The target is a phage tail terminator-like protein from an unclassified Pseudomonas.

Target sequence: MSHQNIQQLFEKGLQQWAQGEGLTIAYPNVQFEPPAAAYLRCFTLPADTASNDLAGDHELLTGVFQVSVVMQAGAGTDVAGRVCEGLKGHFPIYSYLQRDAFKVQVMSKPQRGPLIQGDGEATVPISISYRADTF

Starting minibinder sequence: SKQFEFVQKIMLLMYKYFEKGKLKKKRDEMIKEIKEVYKNNGFELKDDDLSFLMGQIEGMQKAIEKAQQKRNQ

A model of the two together, with the target as the first chain:
């Protein structure tokens, strides 16, 4: 089990929520047409420490699933707030994402980072901490 | 706190890799920068996790590049 498997669970959940909201997700290596409206990017960041190493077959995996709200000219700036509140409801703190026996626990409410101004775009990163125990 | 500070530092790198720089960073330079942030913040970066991160970064750089090419048509 790996952070890549965790990413797959989070991306599936994000896709389900975003589809209902009419929001496009830009995935790595997938050509997309940037909409005039805001869109999402996602990124999974491993953040393990040496203390996460446990005895035997047991491992603790910790990290952050990050959803970046990309807002283009004319897209309105309140979309980031909508996404943050929606993710709070869709990934409730301490809930589990699960595939077969593999479970990932949401460990934080979504944490909004600062607005990052770019060339023609602005980005608001939203971060959700997670943990997974493997046996 | 420690994880949050780490995430902020990695986000600044991602901003440089995706949004601010028009030139793609060389793979070796990105690996060096990422390893240094992990080391300086007390986080472990296993070889499989590094490969996973690099795949995400390089894939997103490609997707953004293709999207920008379509915009400039």
């Amino acid at each position: 089990m790996s952070h890549q498997n965790i990413q797959q669970l989070f991306e599936k959940g994000l896709q389900q929520w975003a589809q209902g909201e009419g929001l496009t997700i830009a995935y790595p290596n997938v050509q997309f047409e940037p909409p005039a409206a805001a869109y999402l990017r996602c990124f999974t960041l491993p953040a393990d420490t040496a203390s996460n190493d446990l005895a035997g077959d047991h491992e603790l995996l910790t990290g952050v699933f990050q959803v970046s709200v990309v807002m283009q000219a004319g897209a309105g700036t309140d979309v980031a707030g909508r996404v943050c509140e929606g993710l709070k409801g869709h990934f409730p703190i301490y809930s589990y994402l699960q595939r077969d026996a593999f479970k990932v626990q949401v460990m934080s409410k979504p944490q909004r980072g600062p607005l990052i101004q770019g060339d023609g775009e602005a980005t608001v990163p939203i971060s959700i901490s997670y943990r997974a125990d493997t046996f | 706190s420690k994880q949050f500070e780490f995430v902020q530092k990695i986000m600044l790198l991602m901003y440089k890799y995706f949004e601010k720089g028009k030139l793609k960073k060389k793979r070796d330079e990105m690996i060096k920068e990422i390893k240094e942030v992990y080391k300086n913040n007390g986080f472990e970066l296993k070889d499989d996790d590094l490969s996973f991160l690099m795949g995400q970064i390089e894939g997103m750089q490609k997707a953004i590049e293709k999207a920008q090419q379509k915009r400039n048509q």

All structures and effects on binding described here are computed predictions, not laboratory measurements.

## Y38D and R71W

Should the binder mutations Y38D and R71W go forward into affinity maturation? No; together they are predicted to undermine binding severely, so the starting sequence remains the working design.

Y38, in the binder's helix 2, rests against target P46 and hydrogen-bonds to its backbone, while R71, in helix 3, touches target P34. The mutant cannot be placed reliably on the target, so its contacts are unknown and neither mutation can be blamed alone.

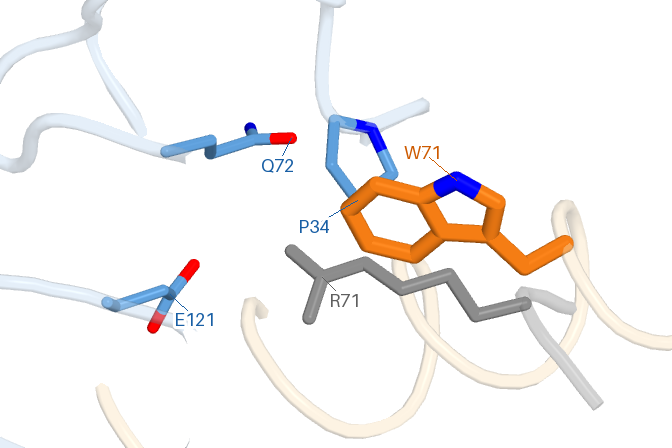
R71W near target P34, Q72 and E121, with the mutant laid onto the earlier pose, the old side chain gray, the new one orange and target residues blue. Dashes in these pictures mark polar contacts in a single prediction; the text follows the consensus of the predictions, so the two can differ.

## F43Y

How does the binder mutation F43Y affect the bound state? The modelled complex is greatly destabilised, and the mutation is dropped.

Binder F43 sits in the loop between helices 2 and 3, against target A47 and T49. Tyrosine keeps only the A47 contact, and elsewhere binder R71 leaves target P34. The added hydroxyl may fit poorly here, a cost that new contacts from binder D49 and Q56 apparently cannot repay.

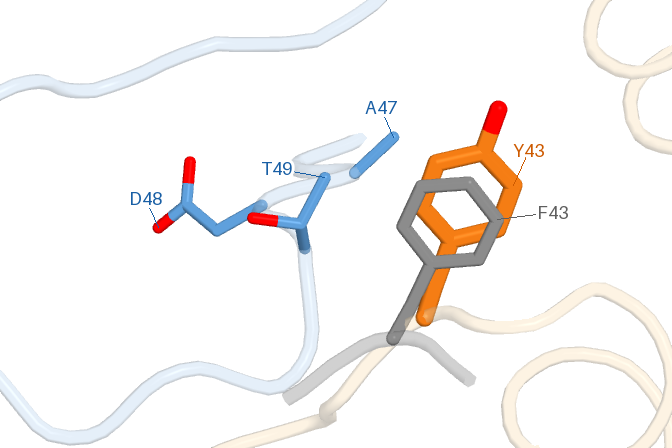
Binder F43Y beside target A47, D48 and T49.

## Q56M

What is the verdict on Q56M, in the binder's helix 3? Unfavourable, with much weaker predicted binding, so glutamine stays.

Q56 lies against target F43 and T44 and hydrogen-bonds to target Q7 and the T44 backbone. The mutant adopts a different pose, with M56 against target Q111, R112 and G113. Methionine has no side-chain amide, which suggests that the lost hydrogen bonds help hold the original arrangement.

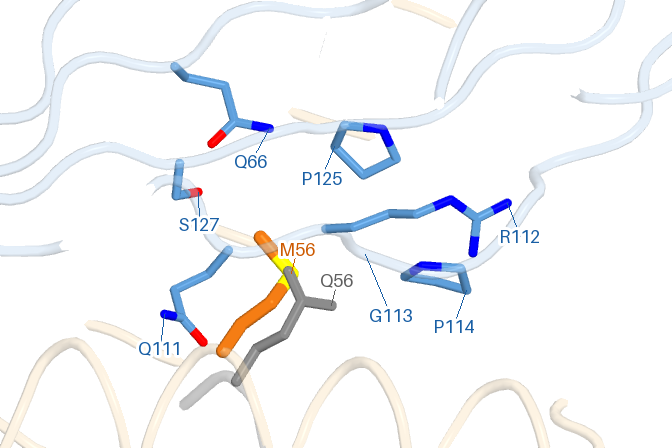
Q56M near target Q111, R112 and G113, with the old binder laid onto the new pose.

## Q3L and E44K

Would swapping the working design for the Q3L and E44K mutant improve binding? Yes, the prediction is an improvement, and this becomes the working design.

In the binder's helix 1, L3 keeps glutamine's contact with target V64 but gives up target A47 and a hydrogen bond to target S129. In the loop, binder E44 sits close to the similarly negative target D53. K44 forms a salt bridge with it instead, keeps the backbone hydrogen bond to target D48, and lies along D48 and T49. Turning repulsion into attraction is a plausible explanation, although neither mutation is tested alone.

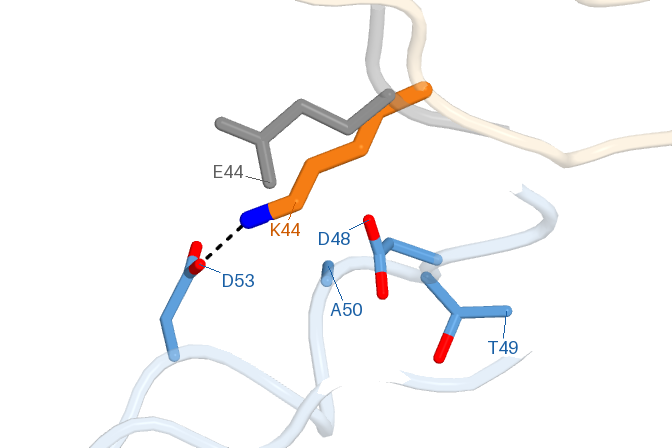
E44K with target D48, T49, A50 and D53.

## M14F and Q56H

Would a mutant carrying M14F and Q56H outcompete the working design for the target? No, it is expected to lose, and both mutations are set aside.

In the binder's helix 1, F14 retains methionine's contact with target F43 and adds L45. Binder H56 still hydrogen-bonds to target Q7, but its backbone partner changes from target T44 to C42. Binder F52 also loses target P46. The altered hydrogen bonding may seat helix 3 less well, though the bulkier F14 could contribute.

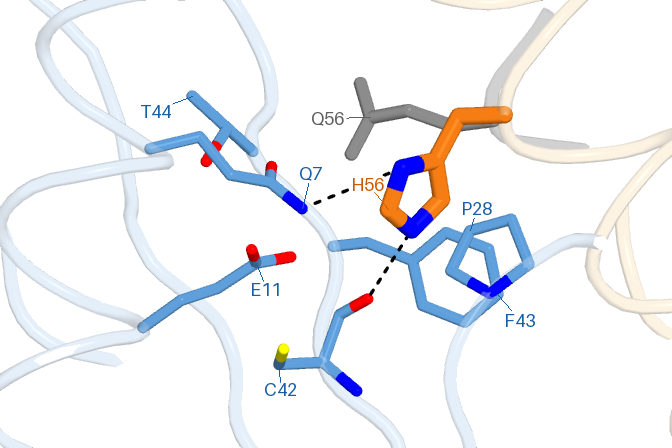
Q56H among target Q7, P28, C42, F43 and T44.

## F43W

Does the binder mutation F43W belong in a round of affinity maturation? No; it sharply weakens computed binding, and phenylalanine is retained.

Tryptophan touches target A47 and D48 in place of A47 and T49. Next door, binder K44 loses both its packing against target D48 and their backbone hydrogen bond. The larger ring seems to disturb the loop. Like tyrosine, it gives up target T49, suggesting a close fit for phenylalanine.

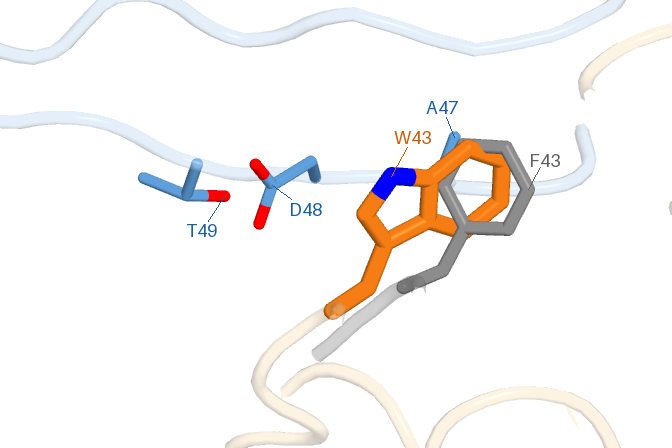
Binder F43W alongside target A47, D48 and T49.

## A63I

What does A63I, in the binder's helix 3, do to the bound state? The predicted complex is stabilised, and A63I joins Q3L and E44K in the working design.

Alanine only grazes target Y27, N29 and V30, whereas isoleucine reaches target A26 and F32. The larger hydrophobic side chain probably covers surface that a methyl group leaves exposed. Binder F6 and M11 also gain contacts, although a backbone hydrogen bond between binder G59 and target N29 disappears.

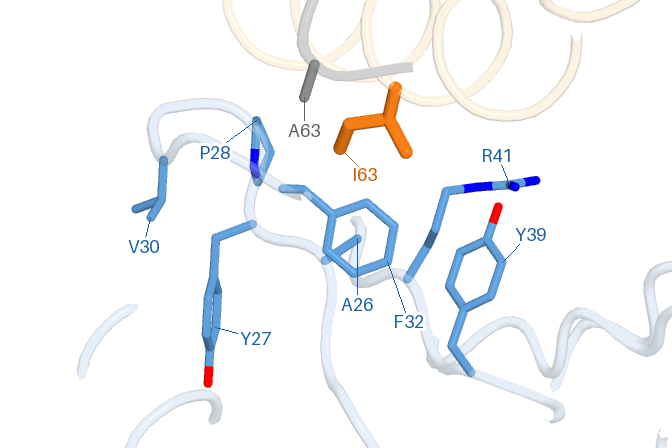
A63I with target residues including A26, Y27, V30 and F32.

## Y15F and L53W

What is the verdict on pairing Y15F with L53W? Unfavourable: modelled binding is far weaker, and neither is kept.

Y15, in the binder's helix 1, hydrogen-bonds to target R41 and touches I116. L53, in helix 3, nestles against target F43, L45 and P46. The mutant docks differently, with F15 on target L45, P46, A47 and V64, and W53 hardly reaching target Q66. The missing hydroxyl, crowding by tryptophan, or both could explain the move.

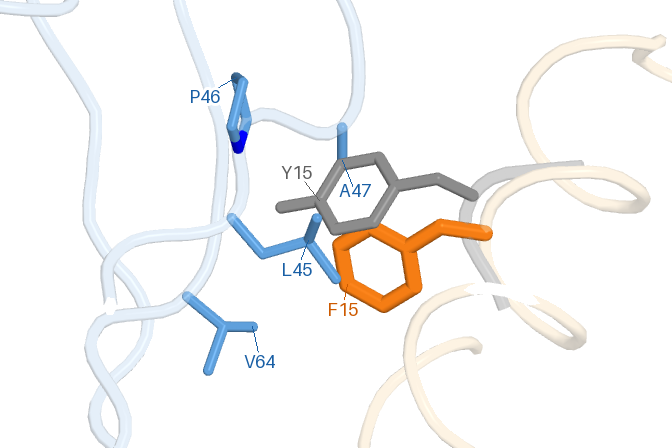
Y15F near target L45, P46, A47 and V64, with the old binder laid onto the new pose.

## V7I

Would replacing the working design with its V7I mutant be an advance? No, it is predicted to be a lateral change, so valine stays.

V7, in the binder's helix 1, contacts target L45 and V64. Isoleucine keeps both and adds target Q66. This hydrophobic patch seems to have room for an extra carbon without rewarding it.

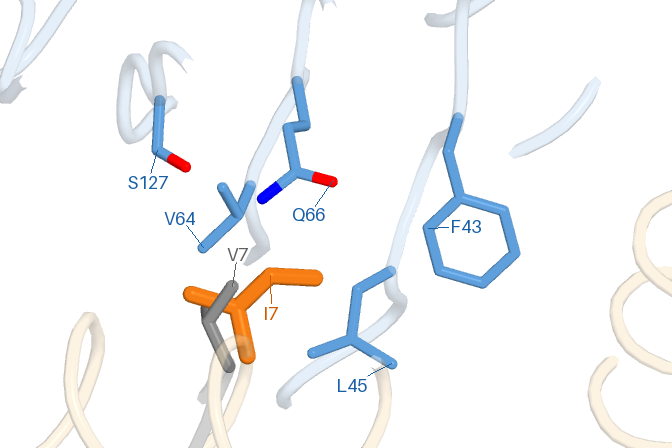
V7I with target residues including L45, V64 and Q66.

## F52Y

Would the F52Y mutant outcompete the working design? Plausibly not; the two look evenly matched in the prediction, and F52 remains.

In the binder's helix 3, F52 spans target H3, Q4, Q7, T44 and P46. Tyrosine keeps H3, Q4 and T44, loses P46 and hydrogen-bonds to Q7. These largely polar neighbours probably accommodate a hydroxyl more readily than the site around binder F43 does.

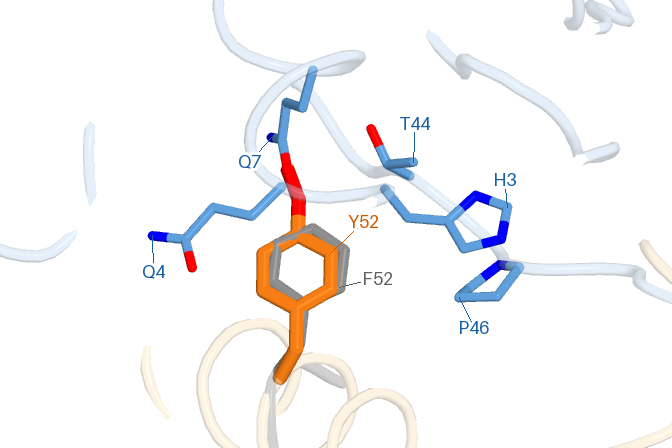
F52Y against target H3, Q4, Q7, T44 and P46.

## F6M and M14K

Should F6M and M14K, both in the binder's helix 1, be taken into affinity maturation? No; predicted binding falls steeply, and the pair is discarded.

F6 touches target L45 and A47, while M6 holds only A47. M14 leans on target F43, which K14 scarcely reaches, and binder Y15 loses its hydrogen bond to target R41. Removing a ring and placing a charge beside hydrophobic surface could each be costly, but their effects cannot be separated here.

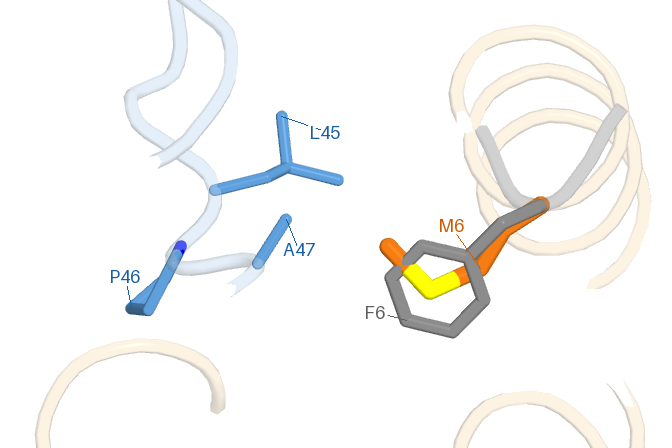
F6M next to target L45, P46 and A47.

## R71Y

How would you characterise the impact of R71Y on the bound state? Its computed stability is essentially unaltered, and arginine is kept.

Near the end of the binder's helix 3, R71 forms a salt bridge with target E121, touches G120 and hydrogen-bonds to the D119 backbone. Tyrosine instead lies against target P34 and Q72, hydrogen-bonding to Q72 and the P35 backbone. One set of interactions appears to make up for the other.

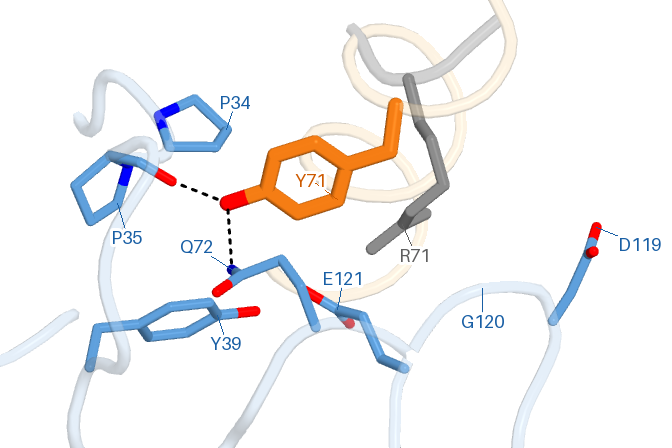
R71Y amid target P34, P35, Q72, D119, G120 and E121.

## D49K and Q56N

What is the verdict on D49K with Q56N, both in the binder's helix 3? Neutral. Predicted binding is about the same, and neither is carried forward.

D49 touches target P46 and sits near the like charge of target D48. K49 instead contacts target H3 and forms salt bridges with target D48 and E59. Binder N56 loses packing against target T44 but preserves the hydrogen bonds to its backbone and to target Q7. Both mutations may be harmless, or better charge pairing may offset a cost of the shorter amide.

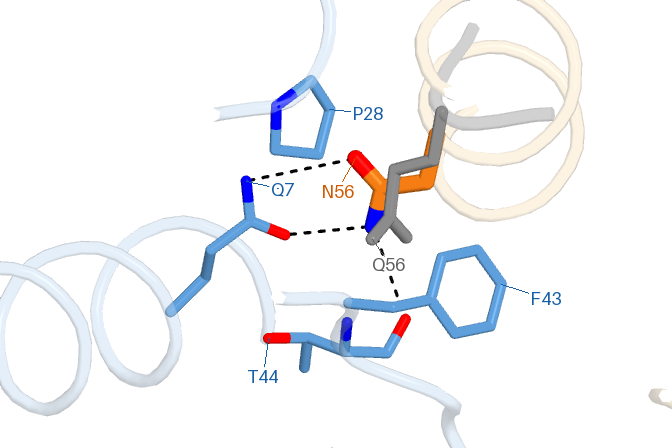
Q56N with target Q7, P28, F43 and T44.

## G42V

Would exchanging the working design for the G42V mutant help? No, the prediction is a major setback, and glycine stays.

G42, in the binder's loop, only brushes target D48 and T49, and the mutant has no dependable placement, so contacts do not explain the result. Glycine can adopt backbone angles that valine resists, and the loop may need one of them.

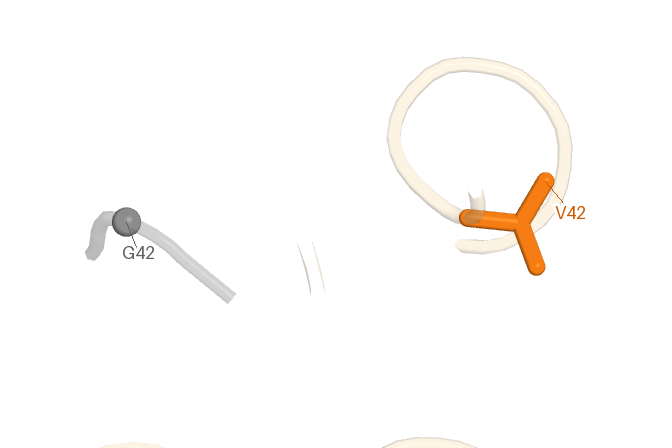
G42V with the mutant laid onto the earlier pose and no target residue near enough to draw.

## Y38W

Would the Y38W mutant beat the working design to the target? No, it is expected to lose by a wide margin, so tyrosine is retained.

Binder Y38 now contacts target L45 and P46 and hydrogen-bonds to the P46 backbone. Tryptophan shifts along to target P46 and A47, bonding to the A47 backbone. Binder F6 and V7 also lose target L45, and binder Y15 loses its bond to target R41. The bulkier ring may unsettle helix 1.

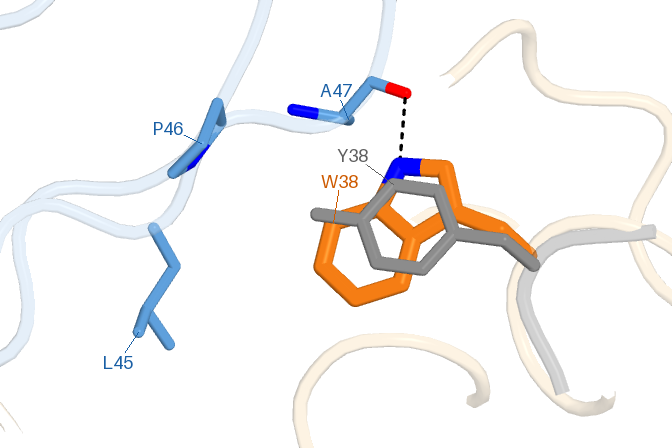
Y38W beside target L45, P46 and A47.

## K44E and Q56A

Should K44E and Q56A go into affinity maturation? No; they greatly weaken modelled binding, and the working design is unchanged.

Restoring glutamate at binder position 44 removes the salt bridge to target D53 and the packing against target D48 and T49, though a backbone hydrogen bond to D48 remains. Binder A56 touches target F43 but makes neither of glutamine's hydrogen bonds. Both losses probably matter, in unknown proportions.

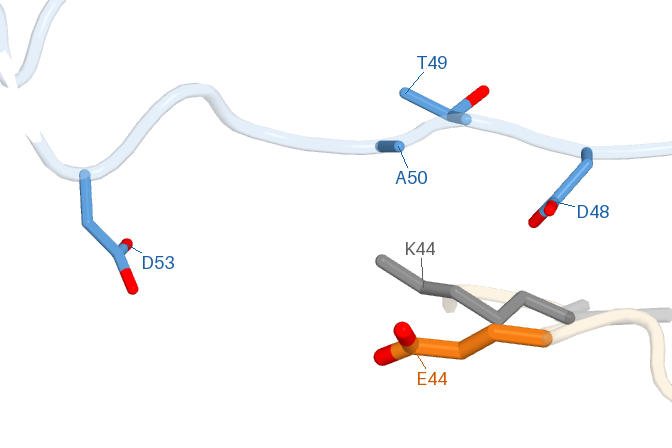
K44E near target D48, T49, A50 and D53.

## What the predictions favour

The best design overall carries Q3L, E44K and A63I. It is predicted to bind far better than the starting sequence, with a confidently modelled interface.

Final sequence: SKLFEFVQKIMLLMYKYFEKGKLKKKRDEMIKEIKEVYKNNGFKLKDDDLSFLMGQIEGMQKIIEKAQQKRNQ

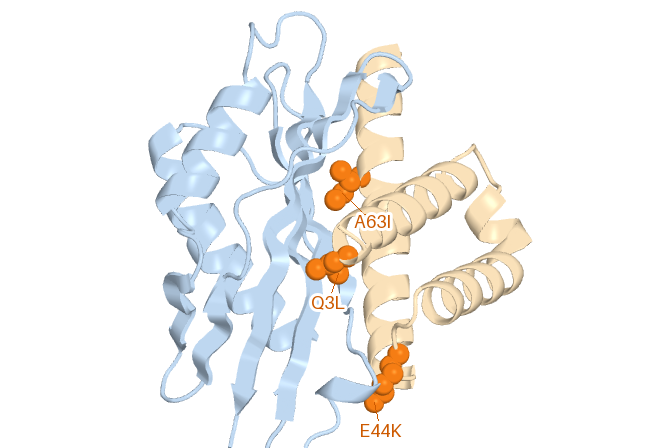
The whole final complex, with the target pale blue, the binder pale orange and side chains that differ from the start as orange spheres.

The predictions favour hydrophobic cover over target F43, L45, P46 and V64, supplied by binder F6, V7, I10, M14, Y38 and L53. Around that core, they favour specific hydrogen bonds: from binder Y38 to the target P46 backbone, from an amide at binder position 56 to target Q7 and the T44 backbone, and possibly from binder Y15 to target R41. The binder's loop does best with glycine at 42, phenylalanine at 43 and, judging from paired mutations, lysine at 44 facing target D53. At binder position 63, isoleucine reaching target A26 and F32 is preferred to alanine.

The binder tolerates V7I, F52Y, R71Y and the D49K and Q56N pair without predicted gain. The predictions argue against enlarging its rings at 38 or 43, putting valine at 42, or removing the amide at 56. Less certainly, since these changes come in pairs, they also discourage a negative charge at 38 or 44, lysine at 14 and tryptophan at 53.